The target is FAM72A: MSTSNFKNKCVTQVNCIYCDSLLCTRGMKAVLLADTEIELFSTDMPPNRTVDFVAGCYSTESCKCKLRDIACLKCGNVVGYHVVAPCKPCLLSCNNGHFWMFNSEAVSTINRLDASGLNLLLWGDLPELEGSEDESPDSLSDEEYLR

The starting binder is a nanobody, with both chains numbered sequentially: QVQLQESGGGLVQAGGSLRLSCAASGNTDSISWTGWYRQAPGKERELVASIFSSGNTNYADSVKGRFTISRDNAKNTVYLQMNSLKPEDTAVYYCAARTYTGGLLRYLLSGRYLYWGQGTQVTVSS

Modelled complex:
Amino acid sequence: MSTSNFKNKCVTQVNCIYCDSLLCTRGMKAVLLADTEIELFSTDMPPNRTVDFVAGCYSTESCKCKLRDIACLKCGNVVGYHVVAPCKPCLLSCNNGHFWMFNSEAVSTINRLDASGLNLLLWGDLPELEGSEDESPDSLSDEEYLR
Amino acid sequence: QVQLQESGGGLVQAGGSLRLSCAASGNTDSISWTGWYRQAPGKERELVASIFSSGNTNYADSVKGRFTISRDNAKNTVYLQMNSLKPEDTAVYYCAARTYTGGLLRYLLSGRYLYWGQGTQVTVSS
């Protein structure tokens, strides 16, 4: 299963680099599909009242996904984006099924520990979310590639 | 371009109330976030309250329950209602607004689209 490659990924806490507000406790390190030098932290659920949308939707020329930037709710700095409407090709090829992204240059992160406090918390240790996205069968590497 | 004009500051006794206004002019449709900052002499400027165009708000712990930020879209004005004022609230209060142009977020993380008002003095006497 494509998500079995992600079960061993660390779960990260993600904070706004500008004001230190907690943004997300369910981050996963990934890279942008269009430019693998760009590192991201993706998450599977809408951030819990820590961000808001800014500006309107936009598309990239490489695909027809509709995106919208997100900003830290406290300080208003842009911290990432949301894939509002993935196009069919990207939906079929999405590696981890996450649609919320933080730019690594706008956040600080720390790997979370499990309940014992002795080991890193891994994505495979997390309970399955109600209504989670279907697993993608076409993951071919240990790296996550995101839109 | 955006211009911000604060008003409503002044002298008030402890326990009193003031309402600050931040009127925006220019390209106001691009504003998605407005914040109130304050700076006391010899202290760093701090964010006390903020509001997104969606209506979502955030408050500093020192002002929660006493200050309320709100927005009148028809007047392009953001308000800061300050109740139960304390001498510690004495500061110059600044309005700030962020505009966002959209696009690939990594080129726009600089904060270059932050506009400031000139500030309004609030003095709370004991």

All structures here are computed, so every effect on binding is a prediction rather than a measurement.

## Variant 1: R98K

R98K, in the binder's CDR3, ranks far lower than the starting design, which remains the baseline. Arginine lies against target G76 and hydrogen-bonds to N77 and the backbone of C75. Lysine keeps these contacts and the positive charge, so neither explains the drop. The shape of arginine's flat guanidinium group may matter.

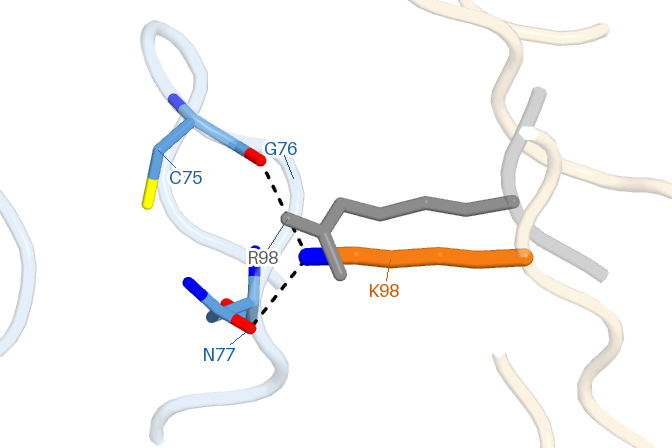
R98K beside target C75, G76 and N77, with the old side chain gray, the new one orange and target residues blue. Here and below, any dashes link polar atoms that lie close in one sampled model; the text follows the consensus of the predictions, so the two can differ.

## Variant 2: G103P

G103P, also in CDR3, leaves the ranking essentially unchanged. Glycine's backbone hydrogen bond to target Y58 gives way to packing by the proline ring, perhaps an even trade. The baseline keeps glycine.

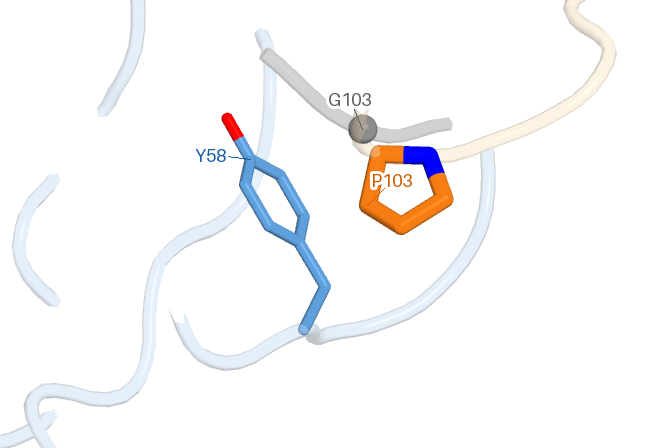
G103P beside target Y58.

## Variant 3: T101L

The predicted effect of T101L is negative. This CDR3 threonine only grazes target A55, and leucine makes no lasting contact. The larger hydrophobic side chain finds nothing on the target to cover, though the contacts leave the decline unexplained.

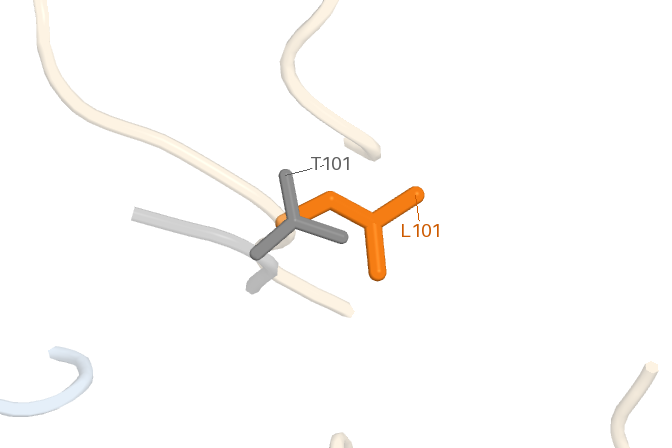
T101L, with no target residue close enough to draw.

## Variant 4: T57I

T57I, in CDR2, is expected to reduce affinity. Threonine brushes target L73, while isoleucine has no consistent partner. Farther away, binder Y100 gives up its hydrogen bond to the target's G76 backbone and engages A55 and D69. The cost may therefore be indirect.

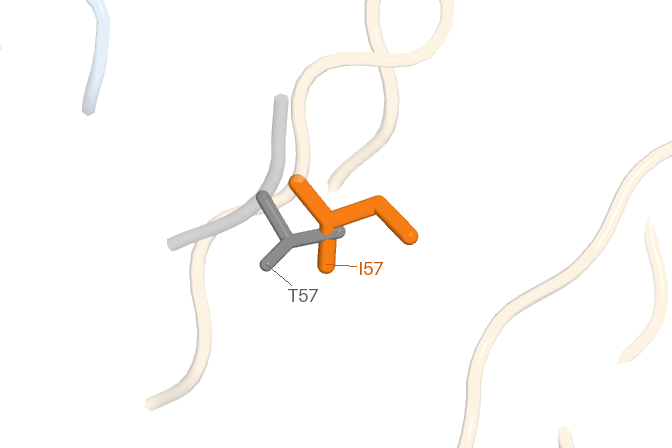
T57I, with no target residue within drawing range.

## Variant 5: R98Y

R98Y is predicted to destabilize the complex severely. Arginine's contacts with target C75, G76 and N77 have no clear replacement, because the variant cannot be placed reliably on the target. A rigid phenol may fit poorly where a flexible, charged side chain meets this loop.

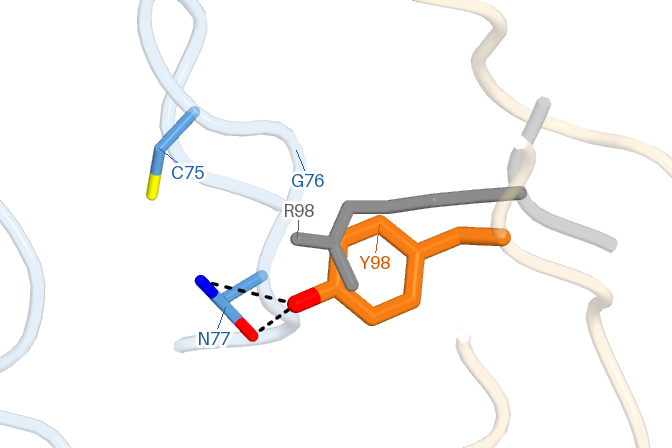
R98Y with target C75, G76 and N77.

## Variant 6: F52Y

With F52Y, the nanobody is expected to be a much weaker binder. In CDR2, phenylalanine nestles against target D52, V54, A71, C72 and L73. Tyrosine adds only a hydroxyl, yet the binding orientation becomes uncertain. This suggests a snug site with little room for a polar addition.

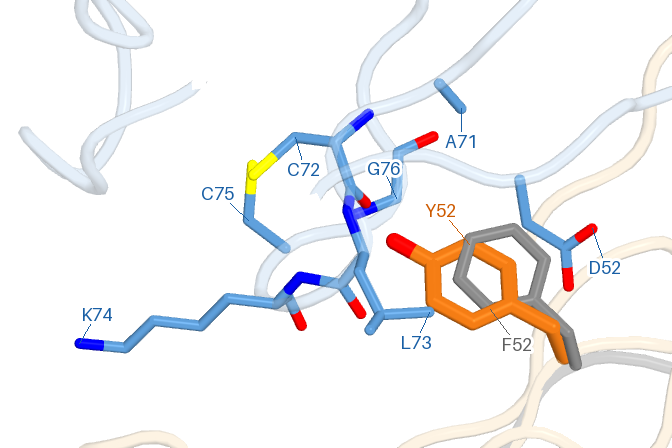
F52Y laid onto the baseline pose, with target D52 and A71 through G76.

## Variant 7: W33F

W33F, in CDR1, ranks far lower. Like tryptophan, phenylalanine rests on target C75 and G76, but the nanobody shifts. Binder F52, N56 and R98 gain packing, while S50 and Y100 lose their hydrogen bonds to the target backbone at K74 and G76, respectively. The larger indole probably helps hold its neighbors in position.

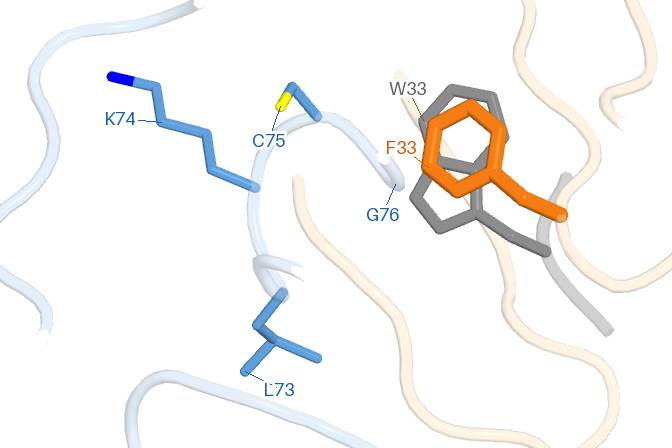
W33F against target L73, K74, C75 and G76.

## Variant 8: L109N

L109N has a roughly neutral predicted effect. This CDR3 leucine touches target N103 and A106 and forms a backbone hydrogen bond with Y18. Asparagine maintains none of these, although binder R112 now reaches target V78. Leucine's contacts thus seem dispensable or replaceable, and the baseline is unchanged.

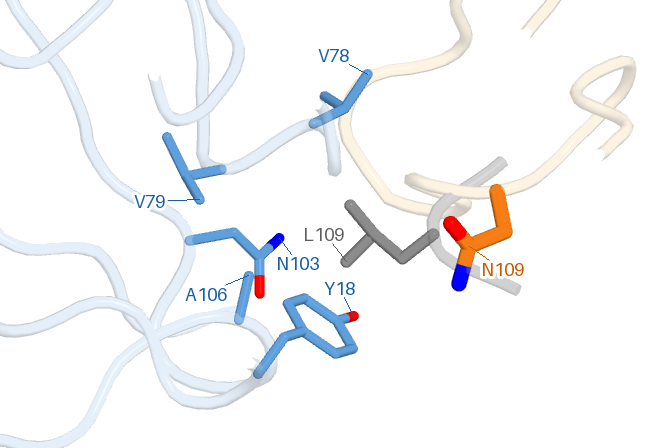
L109N with target Y18, V78, V79, N103 and A106.

## Variant 9: W33I

W33I is expected to reduce affinity sharply. Tryptophan covers target C75 and G76, whereas the isoleucine variant has no dependable binding geometry. Together with W33F, this suggests that hydrophobicity alone is insufficient and that the loop needs a broad, flat partner.

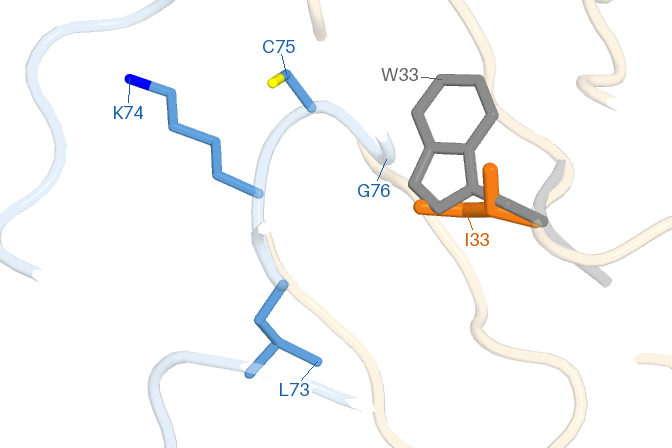
W33I laid onto the baseline pose, with target L73 through G76.

## Variant 10: N58G

The predicted effect of N58G, in CDR2, is strongly negative. Asparagine leans on target K74, and glycine has no side chain to do so. Binder N56 gains packing against target D52, and binder Y100 exchanges its G76 hydrogen bond for contacts with A55 and D69. Uncovering K74 is a plausible cost, as is a more flexible CDR2.

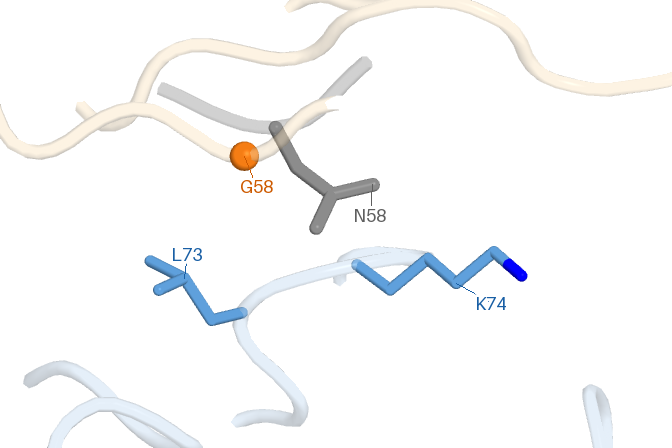
N58G near target L73 and K74.

## Variant 11: R98N

R98N ranks far below the baseline. Asparagine reproduces arginine's contacts with target C75, G76 and N77, but the surroundings change. Binder W33 replaces N58 against target K74, and binder Y100 again leaves its G76 hydrogen bond for A55 and D69. As with lysine, reaching the same partners seems insufficient without arginine's length and shape.

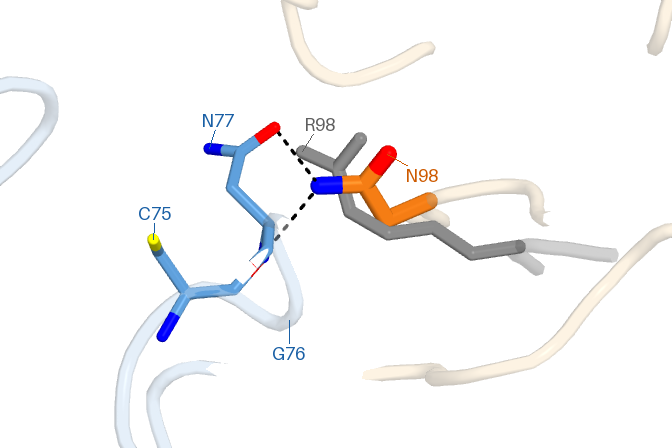
R98N alongside target C75, G76 and N77.

## Variant 12: Y100F

Y100F, in CDR3, is predicted to destabilize the complex. Phenylalanine preserves the packing on target V54 and V78 and also touches D69. Without a hydroxyl, however, it makes no hydrogen bond to the G76 backbone, which is the likely cost.

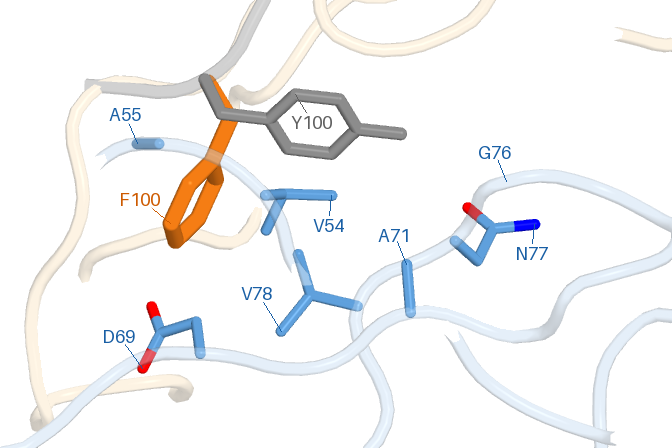
Y100F among target V54, A55, D69, A71, G76, N77 and V78.

## Variant 13: N58Y

N58Y is expected to enhance affinity and becomes the new baseline. Binder position 58 contacts target K74 both before and after, so any gain presumably lies in the quality of that contact. An aromatic ring can cover lysine's hydrocarbon stem and interact favorably with its charge. This also fits the decline with glycine, which offers no cover.

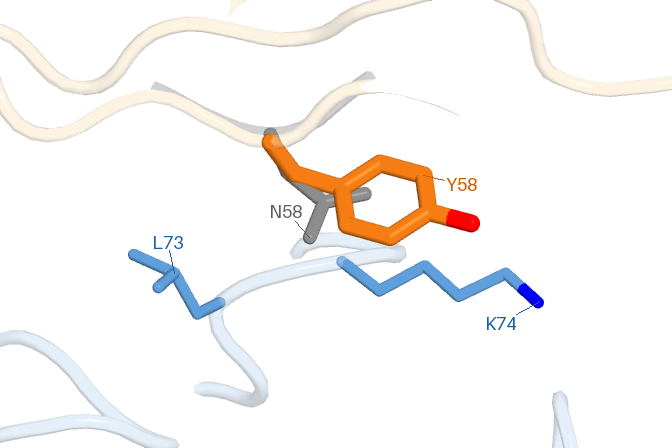
N58Y next to target L73 and K74.

## Variant 14: F52K

Added to the N58Y baseline, F52K ranks far lower. Phenylalanine's seat on target D52, V54, A71, C72 and L73 gives way to an unresolved binding mode. Although lysine could in principle pair with D52, a flexible, charged chain is probably a poor match for this mostly nonpolar patch.

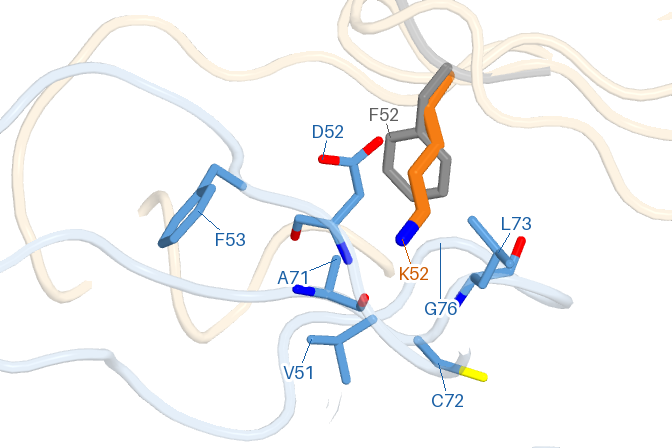
F52K laid onto the baseline pose, with target V51, D52, F53, A71, C72, L73 and G76.

## Variant 15: R98F

R98F is expected to be a weaker binder than the baseline. Phenylalanine lies on target G76 and N77 but cannot make arginine's hydrogen bonds to C75 and N77. Binder Y100 also trades its G76 bond for A55 and D69. Across the substitutions at 98, arginine's combination of reach, flat surface and hydrogen bonding appears hard to replace.

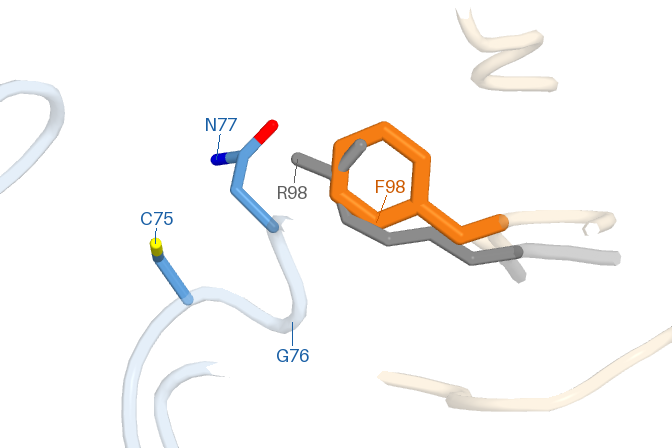
R98F facing target C75, G76 and N77.

## Variant 16: Y100W

Y100W ranks lower. Tryptophan still packs against target V54 and V78, but it hydrogen-bonds to D69 in place of the G76 backbone. Both replacements for Y100 keep the valine contacts and lose the G76 bond, which suggests that this particular bond is valuable.

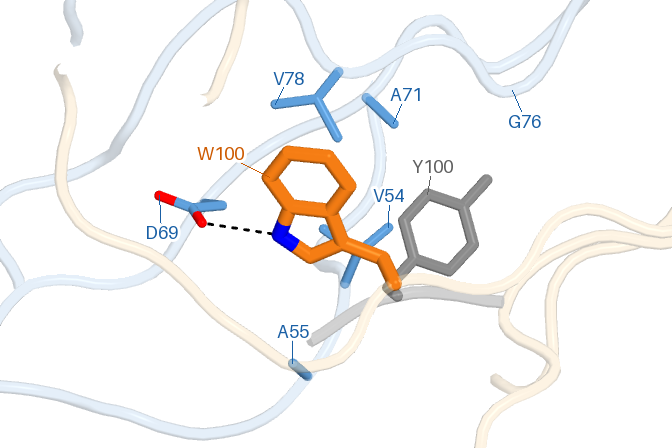
Y100W with target V54, A55, D69, A71, G76 and V78.

## Variant 17: F52H

F52H is predicted to destabilize the complex greatly. Where phenylalanine spans target D52, V54 and A71 through L73, histidine yields no trustworthy placement. Tyrosine, lysine and histidine are all more polar than phenylalanine, so the site appears to favor a plain hydrocarbon ring.

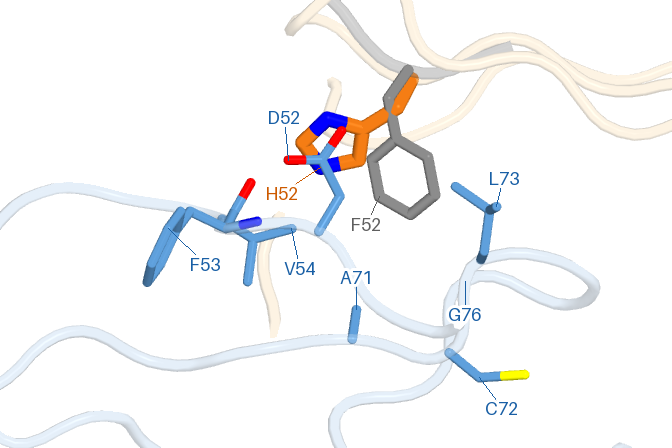
F52H laid onto the baseline pose, with target D52, F53, V54, A71, C72, L73 and G76.

## Variant 18: S32Y

S32Y, in CDR1, has a positive predicted effect and is carried forward. In the baseline, serine only skims target V54 and A55. Tyrosine packs against V54 and hydrogen-bonds to the G76 backbone, while binder F52 releases V54 and Y100 loses its G76 bond. Y32 thus takes over both roles, perhaps with better geometry. Unlike the earlier variants that lose the Y100 bond, this one gives G76 a new hydrogen-bonding partner.

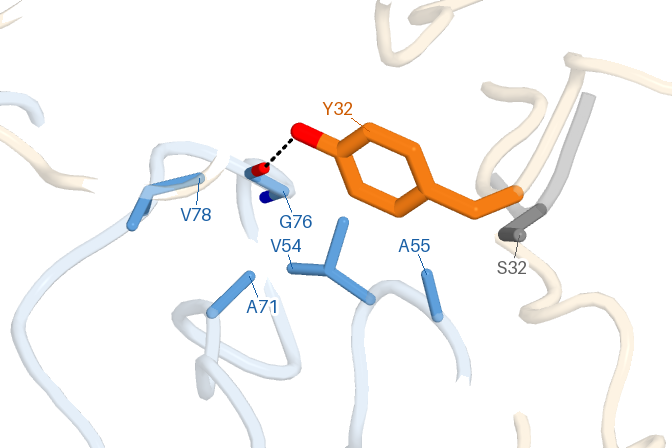
S32Y with target V54, A55, A71, G76 and V78.

## The final design

The best design is S32Y + N58Y, which ranks far higher than the start and has a confidently modeled interface: QVQLQESGGGLVQAGGSLRLSCAASGNTDSIYWTGWYRQAPGKERELVASIFSSGNTYYADSVKGRFTISRDNAKNTVYLQMNSLKPEDTAVYYCAARTYTGGLLRYLLSGRYLYWGQGTQVTVSS

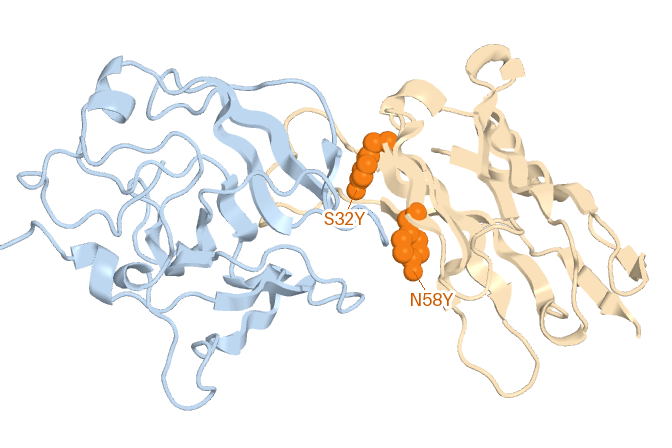
The whole final complex, with the target pale blue, the binder pale orange and the side chains changed from the start as orange spheres.

## What FAM72A wants from a binder

The predictions favor a binder that surrounds the target loop from L73 to N77, covering it with flat side chains and hydrogen-bonding to its backbone. Binder W33 lies across K74, C75 and G76, and R98 bonds to C75 and N77. Neither tolerates any replacement tried. Tyrosine at binder 58 covers K74 alongside framework L47, while S50 bonds to the L73 and K74 backbone.

Beside the loop, the target surface formed by D52, A71, C72 and L73 favors phenylalanine at binder 52, with S54 and N56 supplying hydrogen bonds to the aspartate. Tyrosines at binder 32 and 100 cover target V54, and Y32 also bonds to G76. Binder positions 103 and 109 appear more forgiving.

The predictions argue against polar side chains at binder 52, smaller ones at 33, glycine at 58, and added hydrophobic bulk that finds no partner at 57 or 101. They also disfavor giving up the hydrogen bond to target G76 unless another residue supplies it.